The target is 4a-hydroxytetrahydrobiopterin dehydratase from the Terrabacteria group.

Target sequence: MDWEERENPKRLVKTFAFPNFREALDFANRVGALAERENHHPRLTVEWGRVTVEWWTHSAGGVTEKDREMARLTDALLQR

Starting nanobody (VHH), numbered sequentially along the chain: EVKLVESGGGLVQPGGSLRLSCAASGRTDDIIGMGWYRQTPGKQRDLVAGIYLFGYIEYGDSVKGRFTISRDNTKNTVYLQMNSLKPEDTAVYYCAAEVFSRRTPRLIIYWGQGTQVTVSS

The predicted pose of the binder on its target:
């Protein structure tokens, strides 16, 4: 499933599925580590079996190239 | 490349304590998390304890309240303090480091060689 652009604010959104809450939370923590290292931070919603990741640049009020890069890096956390 | 060197395993009586250490070397600035897993014969590796780059700590259900993970100021050495040990804690304990580089972006897990912990009367 690809990243979806949503409004209010303009942002890149993707939902990732997992077998349970612990694996969802593990993924969210990996995204958090990436965000801290890159100094660019998402909205994260962690639920049983799901993580929704939303990227946008607050100062720009929308999606920048950095957000697209972060989306690609987020996907890469699952690649082997 | 990251190399992990474990120490501190051994034989201990029920109710006893052990402290494991794991030192990471190599390209350690790409580490985003470190932790400990354990494995008994015929079973998959189970999470014992993990610590993520920004300090979030996770424990396996069976060790909560008995084991404590910590790390040194460099964040390249992690420790596992194991208290109130039980026979069911007998396993090979593996250090793990989760590594993610933006230059070749994929999650890579490096493993130590493992250290035996045996809890027996």
């Amino acid at each position: 499933m690809d990243w979806e652009e949503r409004e209010n604010p303009k942002r890149l959104v993707k939902t990732f599925a997992f077998p349970n809450f612990r694996e969802a939370l593990d993924f969210a923590n990996r995204v958090g580590a990436l965000a801290e290292r890159e100094n660019h931070h998402p909205r994260l919603t962690v639920e049983w079996g799901r993580v929704t990741v939303e990227w946008w640049t607050h100062s720009a009020g929308g999606v920048t190239e950095k957000d697209r890069e972060m989306a690609r890096l987020t996907d890469a956390l699952l690649q082997r | 490349e990251v190399k992990l060197v474990e120490s501190g395993g051994g034989l201990v009586q029920p109710g006893g304590s052990l402290r494991l250490s794991c030192a990471a070397s190599g390209r350690t600035d790409d580490i985003i998390g470190m932790g400990w897993y354990r494995q008994t014969p015929g079973k998959q590796r189970d999470l014992v304890a993990g610590i993520y780059l920004f300090g979030y700590i996770e424990y396996g259900d069976s060790v909560k309240g008995r084991f404590t993970i910590s790390r040194d100021n460099t964040k390249n050495t992690v420790y596992l303090q194991m208290n109130s040990l039980k026979p069911e804690d007998t396993a090979v304990y593996y250090c793990a480091a989760e590594v993610f580089s933006r230059r070749t972006p994929r999650l890579i897990i490096y493993w130590g060689q493992g250290t035996q912990v045996t809890v027996s009367s």

All structures and outcomes here are computed predictions, not measurements.

The first variant, I32L/F100L, is a better predicted binder than the starting design. In the binder's CDR1, I32 lies against target R30 and A33, whereas L32 meets A33, L34 and R37. In CDR3, L100 gives up the phenylalanine's contact with target L34 but keeps the hydrophobic patch of L73, A76 and L77 and a backbone hydrogen bond to R37. The two leucines may share this nonpolar surface more comfortably, though the variant cannot separate their effects. It becomes the running best.

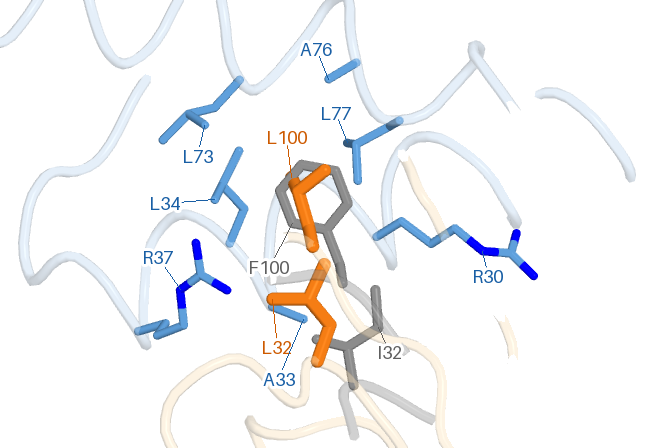
I32L and F100L beside target R30, A33, L34, R37, L73, A76 and L77, with old side chains in gray, new ones in orange and target residues in blue. Only one of the repeated predictions is pictured each time, with dashes for its possible hydrogen bonds; a bond that most other predictions lack is treated as absent in the text.

F54N/P105L is predicted to boost binding over the running best. In CDR2, F54 rests on target N29, G32, A33 and E36; the smaller N54 stays against G32 and A33 and hydrogen-bonds to both the side chain and backbone of N29. In CDR3, L105 keeps the proline's contact with target L73, trades A76 for R72 and adds a backbone hydrogen bond to Q79. The new polar bonds at either site could contribute, and both changes are carried forward.

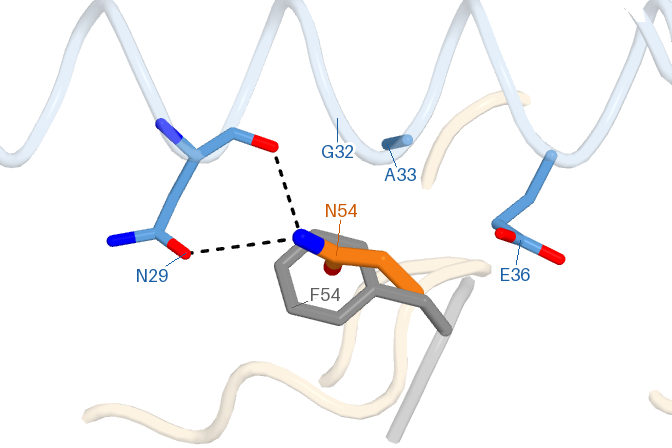
F54N with target N29, G32, A33 and E36.

With L32Q, the nanobody is far less likely to bind, by the model. L32 sits against target L34 and R37, but the glutamine variant cannot be placed reliably, so its contacts are unknown. A polar amide is probably ill suited to burial beside a leucine and the aliphatic stem of an arginine. The running best keeps L32.

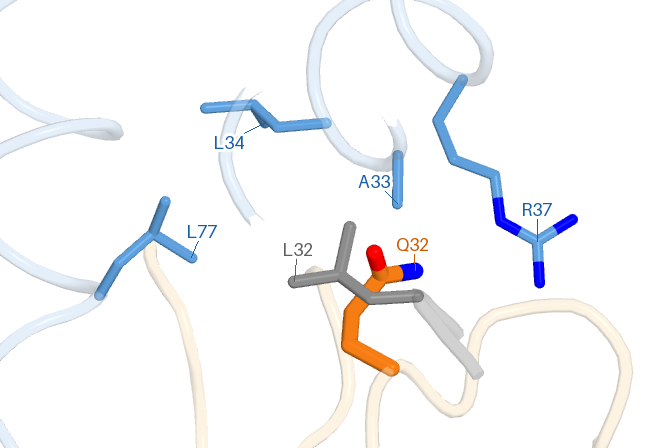
L32Q with target A33, L34, R37 and L77.

L53F/L107Q is predicted to diminish binding. In CDR2, F53 touches the same target residues as the leucine, A33 and R37. In CDR3, Q107 replaces nonpolar contact with target L77 by hydrogen bonds to R30 and the L77 backbone, and leans on R80. Nearby, binder L105 loses its hold on target R72 and Q79. The added bonds may not repay these losses, but the bulkier ring at 53 could also be responsible. Neither change is kept.

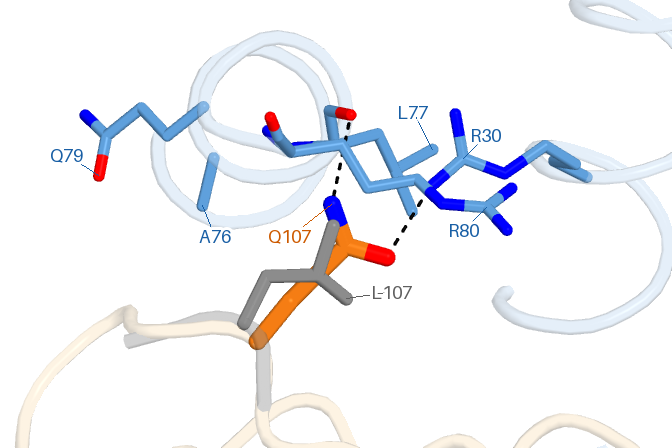
L107Q with target R30, A76, L77, Q79 and R80.

The CDR2 change Y52L is predicted to stabilize the complex. In the running best the tyrosine touches only target A33, while the leucine reaches N29, R30 and A33, and binder L32 regains its contact with A33. A compact aliphatic side chain seems to fit this helix better, enough to offset the loss of hydrogen bonds from binder Y56 and L105 to target D26 and Q79, respectively. This variant is the new running best.

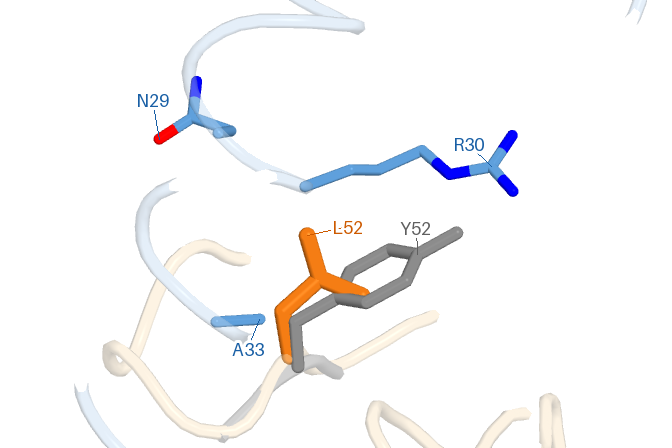
Y52L with target N29, R30 and A33.

L105Y/L107E gives a poorer predicted binder. Y105 lies on target R72 and L73 just as the leucine does. L107 only grazes target A76, L77 and Q79, whereas E107 forms a salt bridge with R30 and rests against R80. The contacts alone do not explain the decline, although stripping water from a carboxylate can cost more than a salt bridge returns. Both leucines stay.

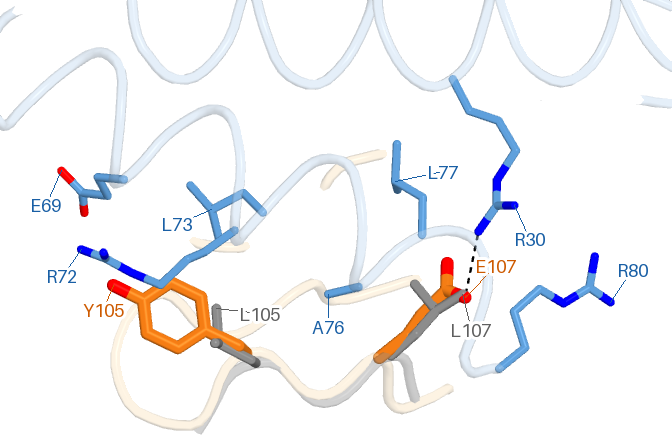
L105Y and L107E with target R30, E69, R72, L73, A76, L77 and R80.

L52D/L100Y is predicted to be strongly deleterious. No dependable bound structure emerges, so any explanation rests on the old contacts. Aspartate would put a charge where binder L52 fits against target N29, R30 and A33, and tyrosine would push a larger, hydroxyl-bearing ring into the target's L73, A76 and L77 patch. Either could be enough, and the running best is unchanged.

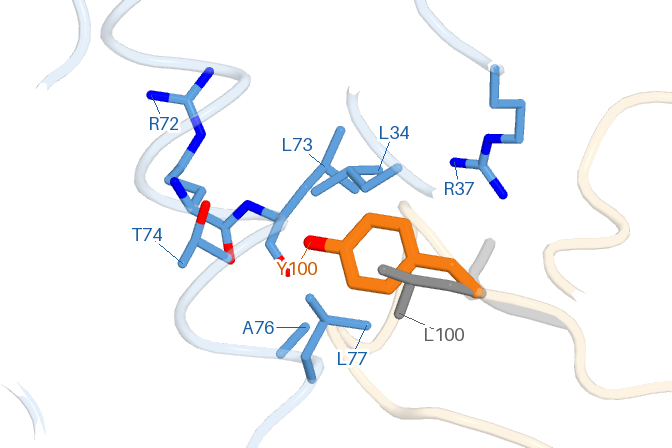
L100Y, overlaid on the running best's pose, with target L34, R37, L73, A76 and L77.

D30G, in CDR1, is predicted to be neutral. Aspartate and glycine both hydrogen-bond to target R37 through their backbone, which probably explains why the side chain is dispensable. The running best retains D30.

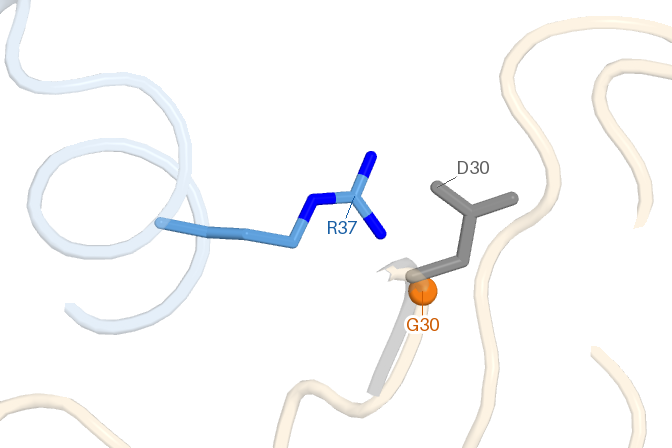
D30G with target R37.

The D30E/L105I variant is about as likely to bind as the running best, by the model. E30 preserves the backbone hydrogen bond to target R37. I105 loses the leucine's contacts with target R72 and L73 but gains a backbone hydrogen bond to Q79, possibly an even trade. Neither change is adopted.

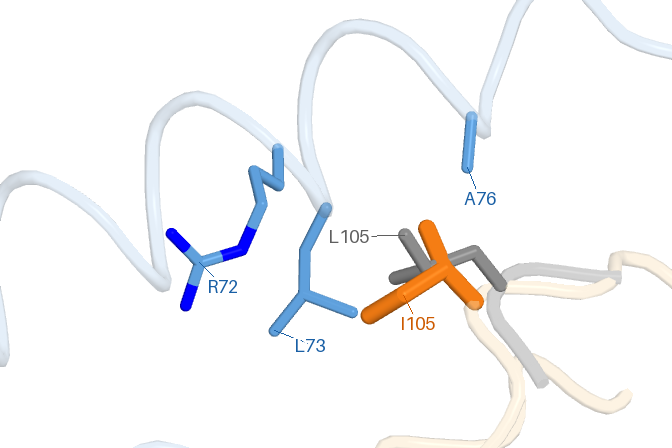
L105I with target R72, L73 and A76.

Y56F/I109D is predicted to be beneficial. In CDR2, F56 lies against target N29 as the tyrosine does. In CDR3, I109 has no lasting contact with the target, whereas D109 forms a salt bridge with its terminal residue, R80. Binder E98 also pairs with that arginine, binder R106 hydrogen-bonds to its backbone, and binder L107 settles against target L77. This network suggests that I109D matters more, but the two changes are not tested separately. Both enter the running best.

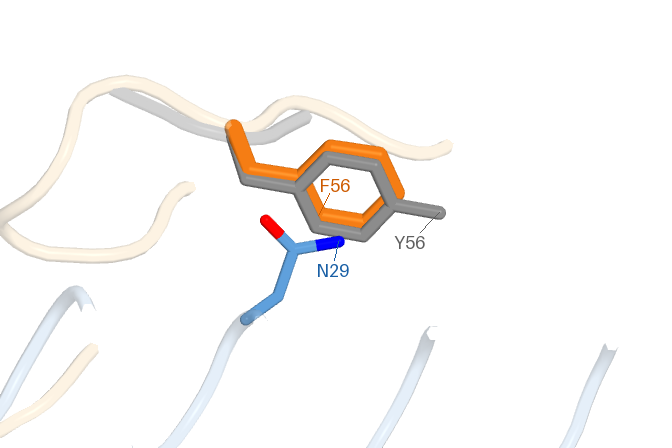
Y56F with target N29.

I31D/L100W is predicted to destabilize the complex severely. The variant has no trustworthy placement on the target. In the running best, L100 sits among target L34, L73, A76 and L77, a space that may be too small for tryptophan. I31 in CDR1 only brushes target R37, yet another acid after binder D29 and D30 could disturb that loop. Both changes are dropped.

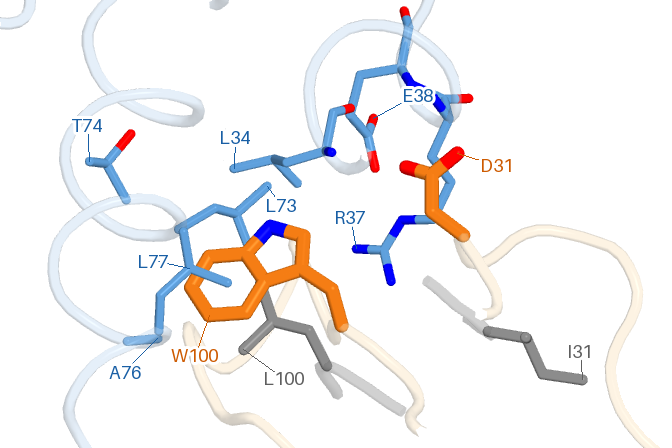
I31D and L100W, overlaid on the running best's pose, with target L34, R37, E38, L73, A76 and L77.

With D29E/L107E, binding is predicted to diminish. Binder residue 29 makes only glancing contact with target R37 in either form. E107 again forms a salt bridge with target R30 and stays against R80, but lacks the leucine's contact with L77 and its backbone bond to Q79. Binder E98 also stops packing against target R30, so the two acids may compete for it. Every variant with a polar residue at 107 has a poorer prediction, which suggests a preference for leucine, although each carries a second change. The running best stands.

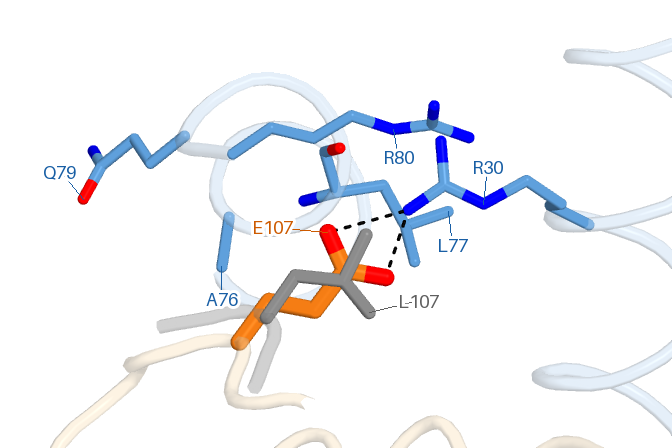
L107E with target R30, A76, L77, Q79 and R80.

L52W/L100I is a poorer predicted binder than the running best. W52 touches target R30 and A33 in place of N29 and R30, and binder N54 loses a hydrogen bond to N29. I100 retains only target A76, giving up L34, L73, L77 and the backbone bond to R37. Bulk at 52 may displace its neighbor, and a β-branched side chain at 100 may reach less far into the hydrophobic patch. Neither is carried forward.

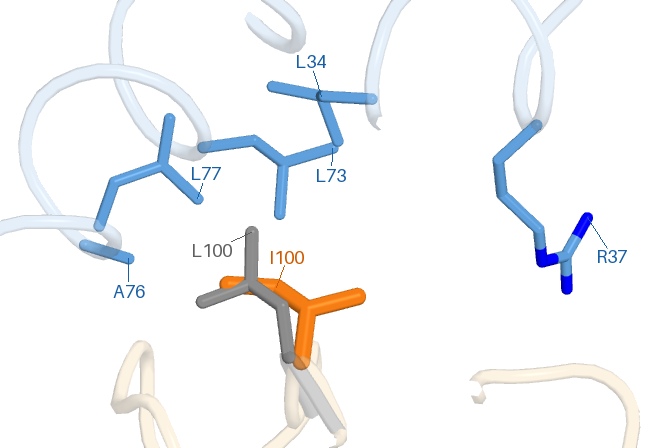
L100I with target L34, R37, L73, A76 and L77.

N54L is predicted to diminish binding sharply. Leucine touches target G32 and E36, but loses A33 and cannot reproduce the asparagine's hydrogen bonds to N29. Because the two side chains are similar in size and nothing else is changed, those bonds appear to be an important anchor. N54 stays.

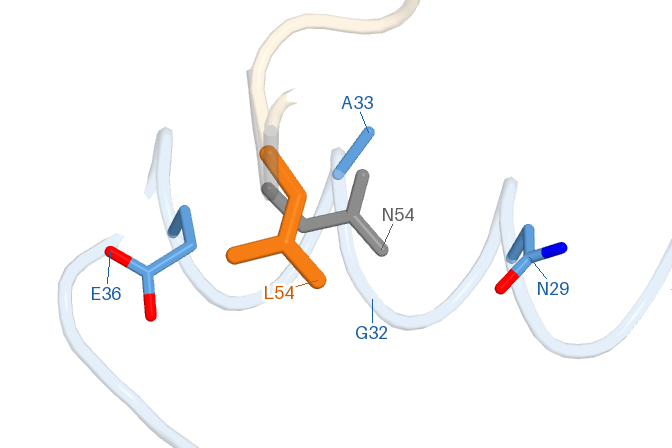
N54L with target N29, G32, A33 and E36.

The I31E/F56Y variant is much less likely to bind, by the model. It yields no reliable complex to compare with the running best, where I31 skims target R37 and F56 rests on target N29. Tyrosine at 56 is tolerated in earlier designs, so suspicion falls on the acid at 31, as in I31D/L100W. The slight contact of I31 does not explain so large an effect, and a role in shaping CDR1 is only a possibility. The variant is set aside.

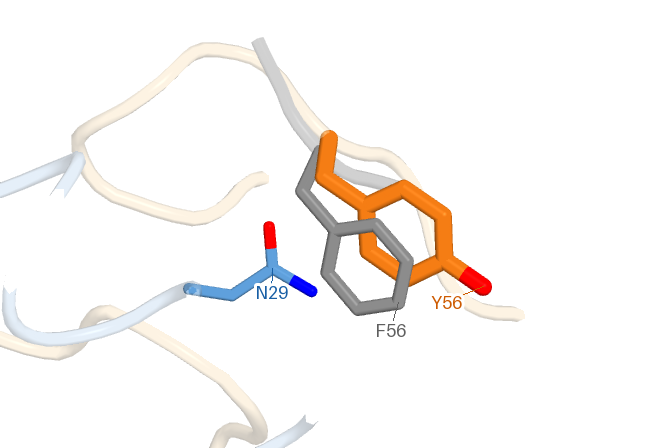
F56Y, overlaid on the running best's pose, with target N29.

L100F, which restores the starting residue, is predicted to be deleterious. Phenylalanine meets the same target residues as leucine, L34, L73, A76 and L77, and keeps the backbone bond to R37. The losses lie elsewhere, between binder L52 and target R30, binder R106 and target R80, and binder L107 and target L77. The ring apparently fits at the expense of surrounding contacts, and L100 is retained.

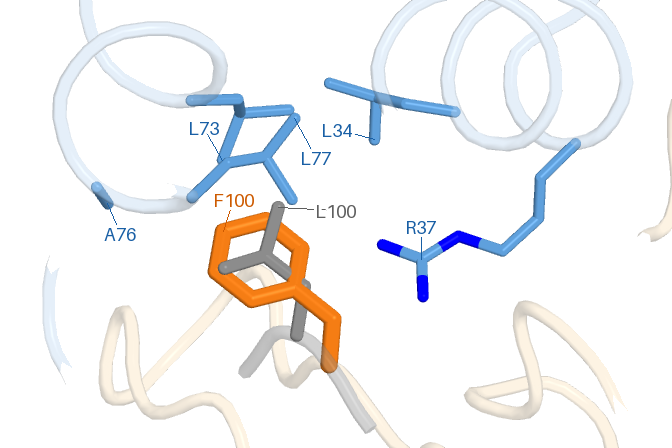
L100F with target L34, R37, L73, A76 and L77.

The overall best design is I32L/Y52L/F54N/Y56F/F100L/P105L/I109D. It is a far better predicted binder than the start, and its interface is modelled with confidence.

Final sequence: EVKLVESGGGLVQPGGSLRLSCAASGRTDDILGMGWYRQTPGKQRDLVAGILLNGFIEYGDSVKGRFTISRDNTKNTVYLQMNSLKPEDTAVYYCAAEVLSRRTLRLIDYWGQGTQVTVSS

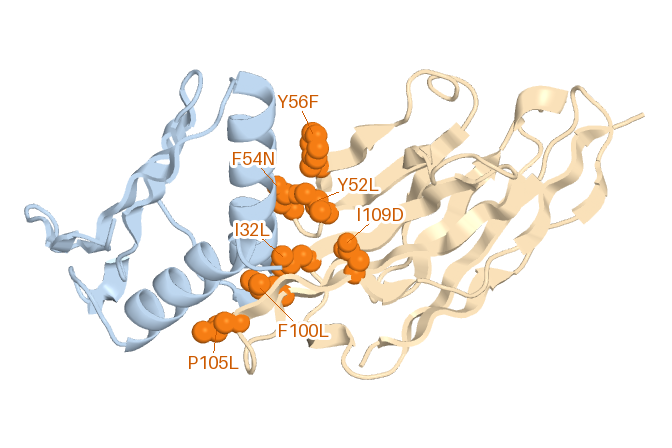
The final complex, with the target in pale blue, the binder in pale orange and the side chains that differ from the start as orange spheres.

Against this target, the predictions favor a core of medium-sized aliphatic side chains. Binder L32, L52 and L53 cover the target helix from N29 to R37, and binder L100 occupies the patch formed by target L34, L73, A76 and L77, where leucine is preferred to phenylalanine. Position 54 calls for a side chain that hydrogen-bonds to target N29, as asparagine does, with an aromatic residue alongside at 56. Around this core, acids meet the target's arginines: binder E58 pairs with R22, E98 with R30 and R80, and D109 with R80. Binder position 30 acts through its backbone and tolerates substitution, and 105 appears to accept leucine or isoleucine.

The predictions most clearly disfavor glutamine at binder position 32 and leucine at 54. On the weaker evidence of paired changes, they also argue against acids at 31, aspartate or tryptophan at 52, phenylalanine at 53, and isoleucine, tyrosine or tryptophan at 100. The same goes for polar residues at 107, even when they add a hydrogen bond or salt bridge.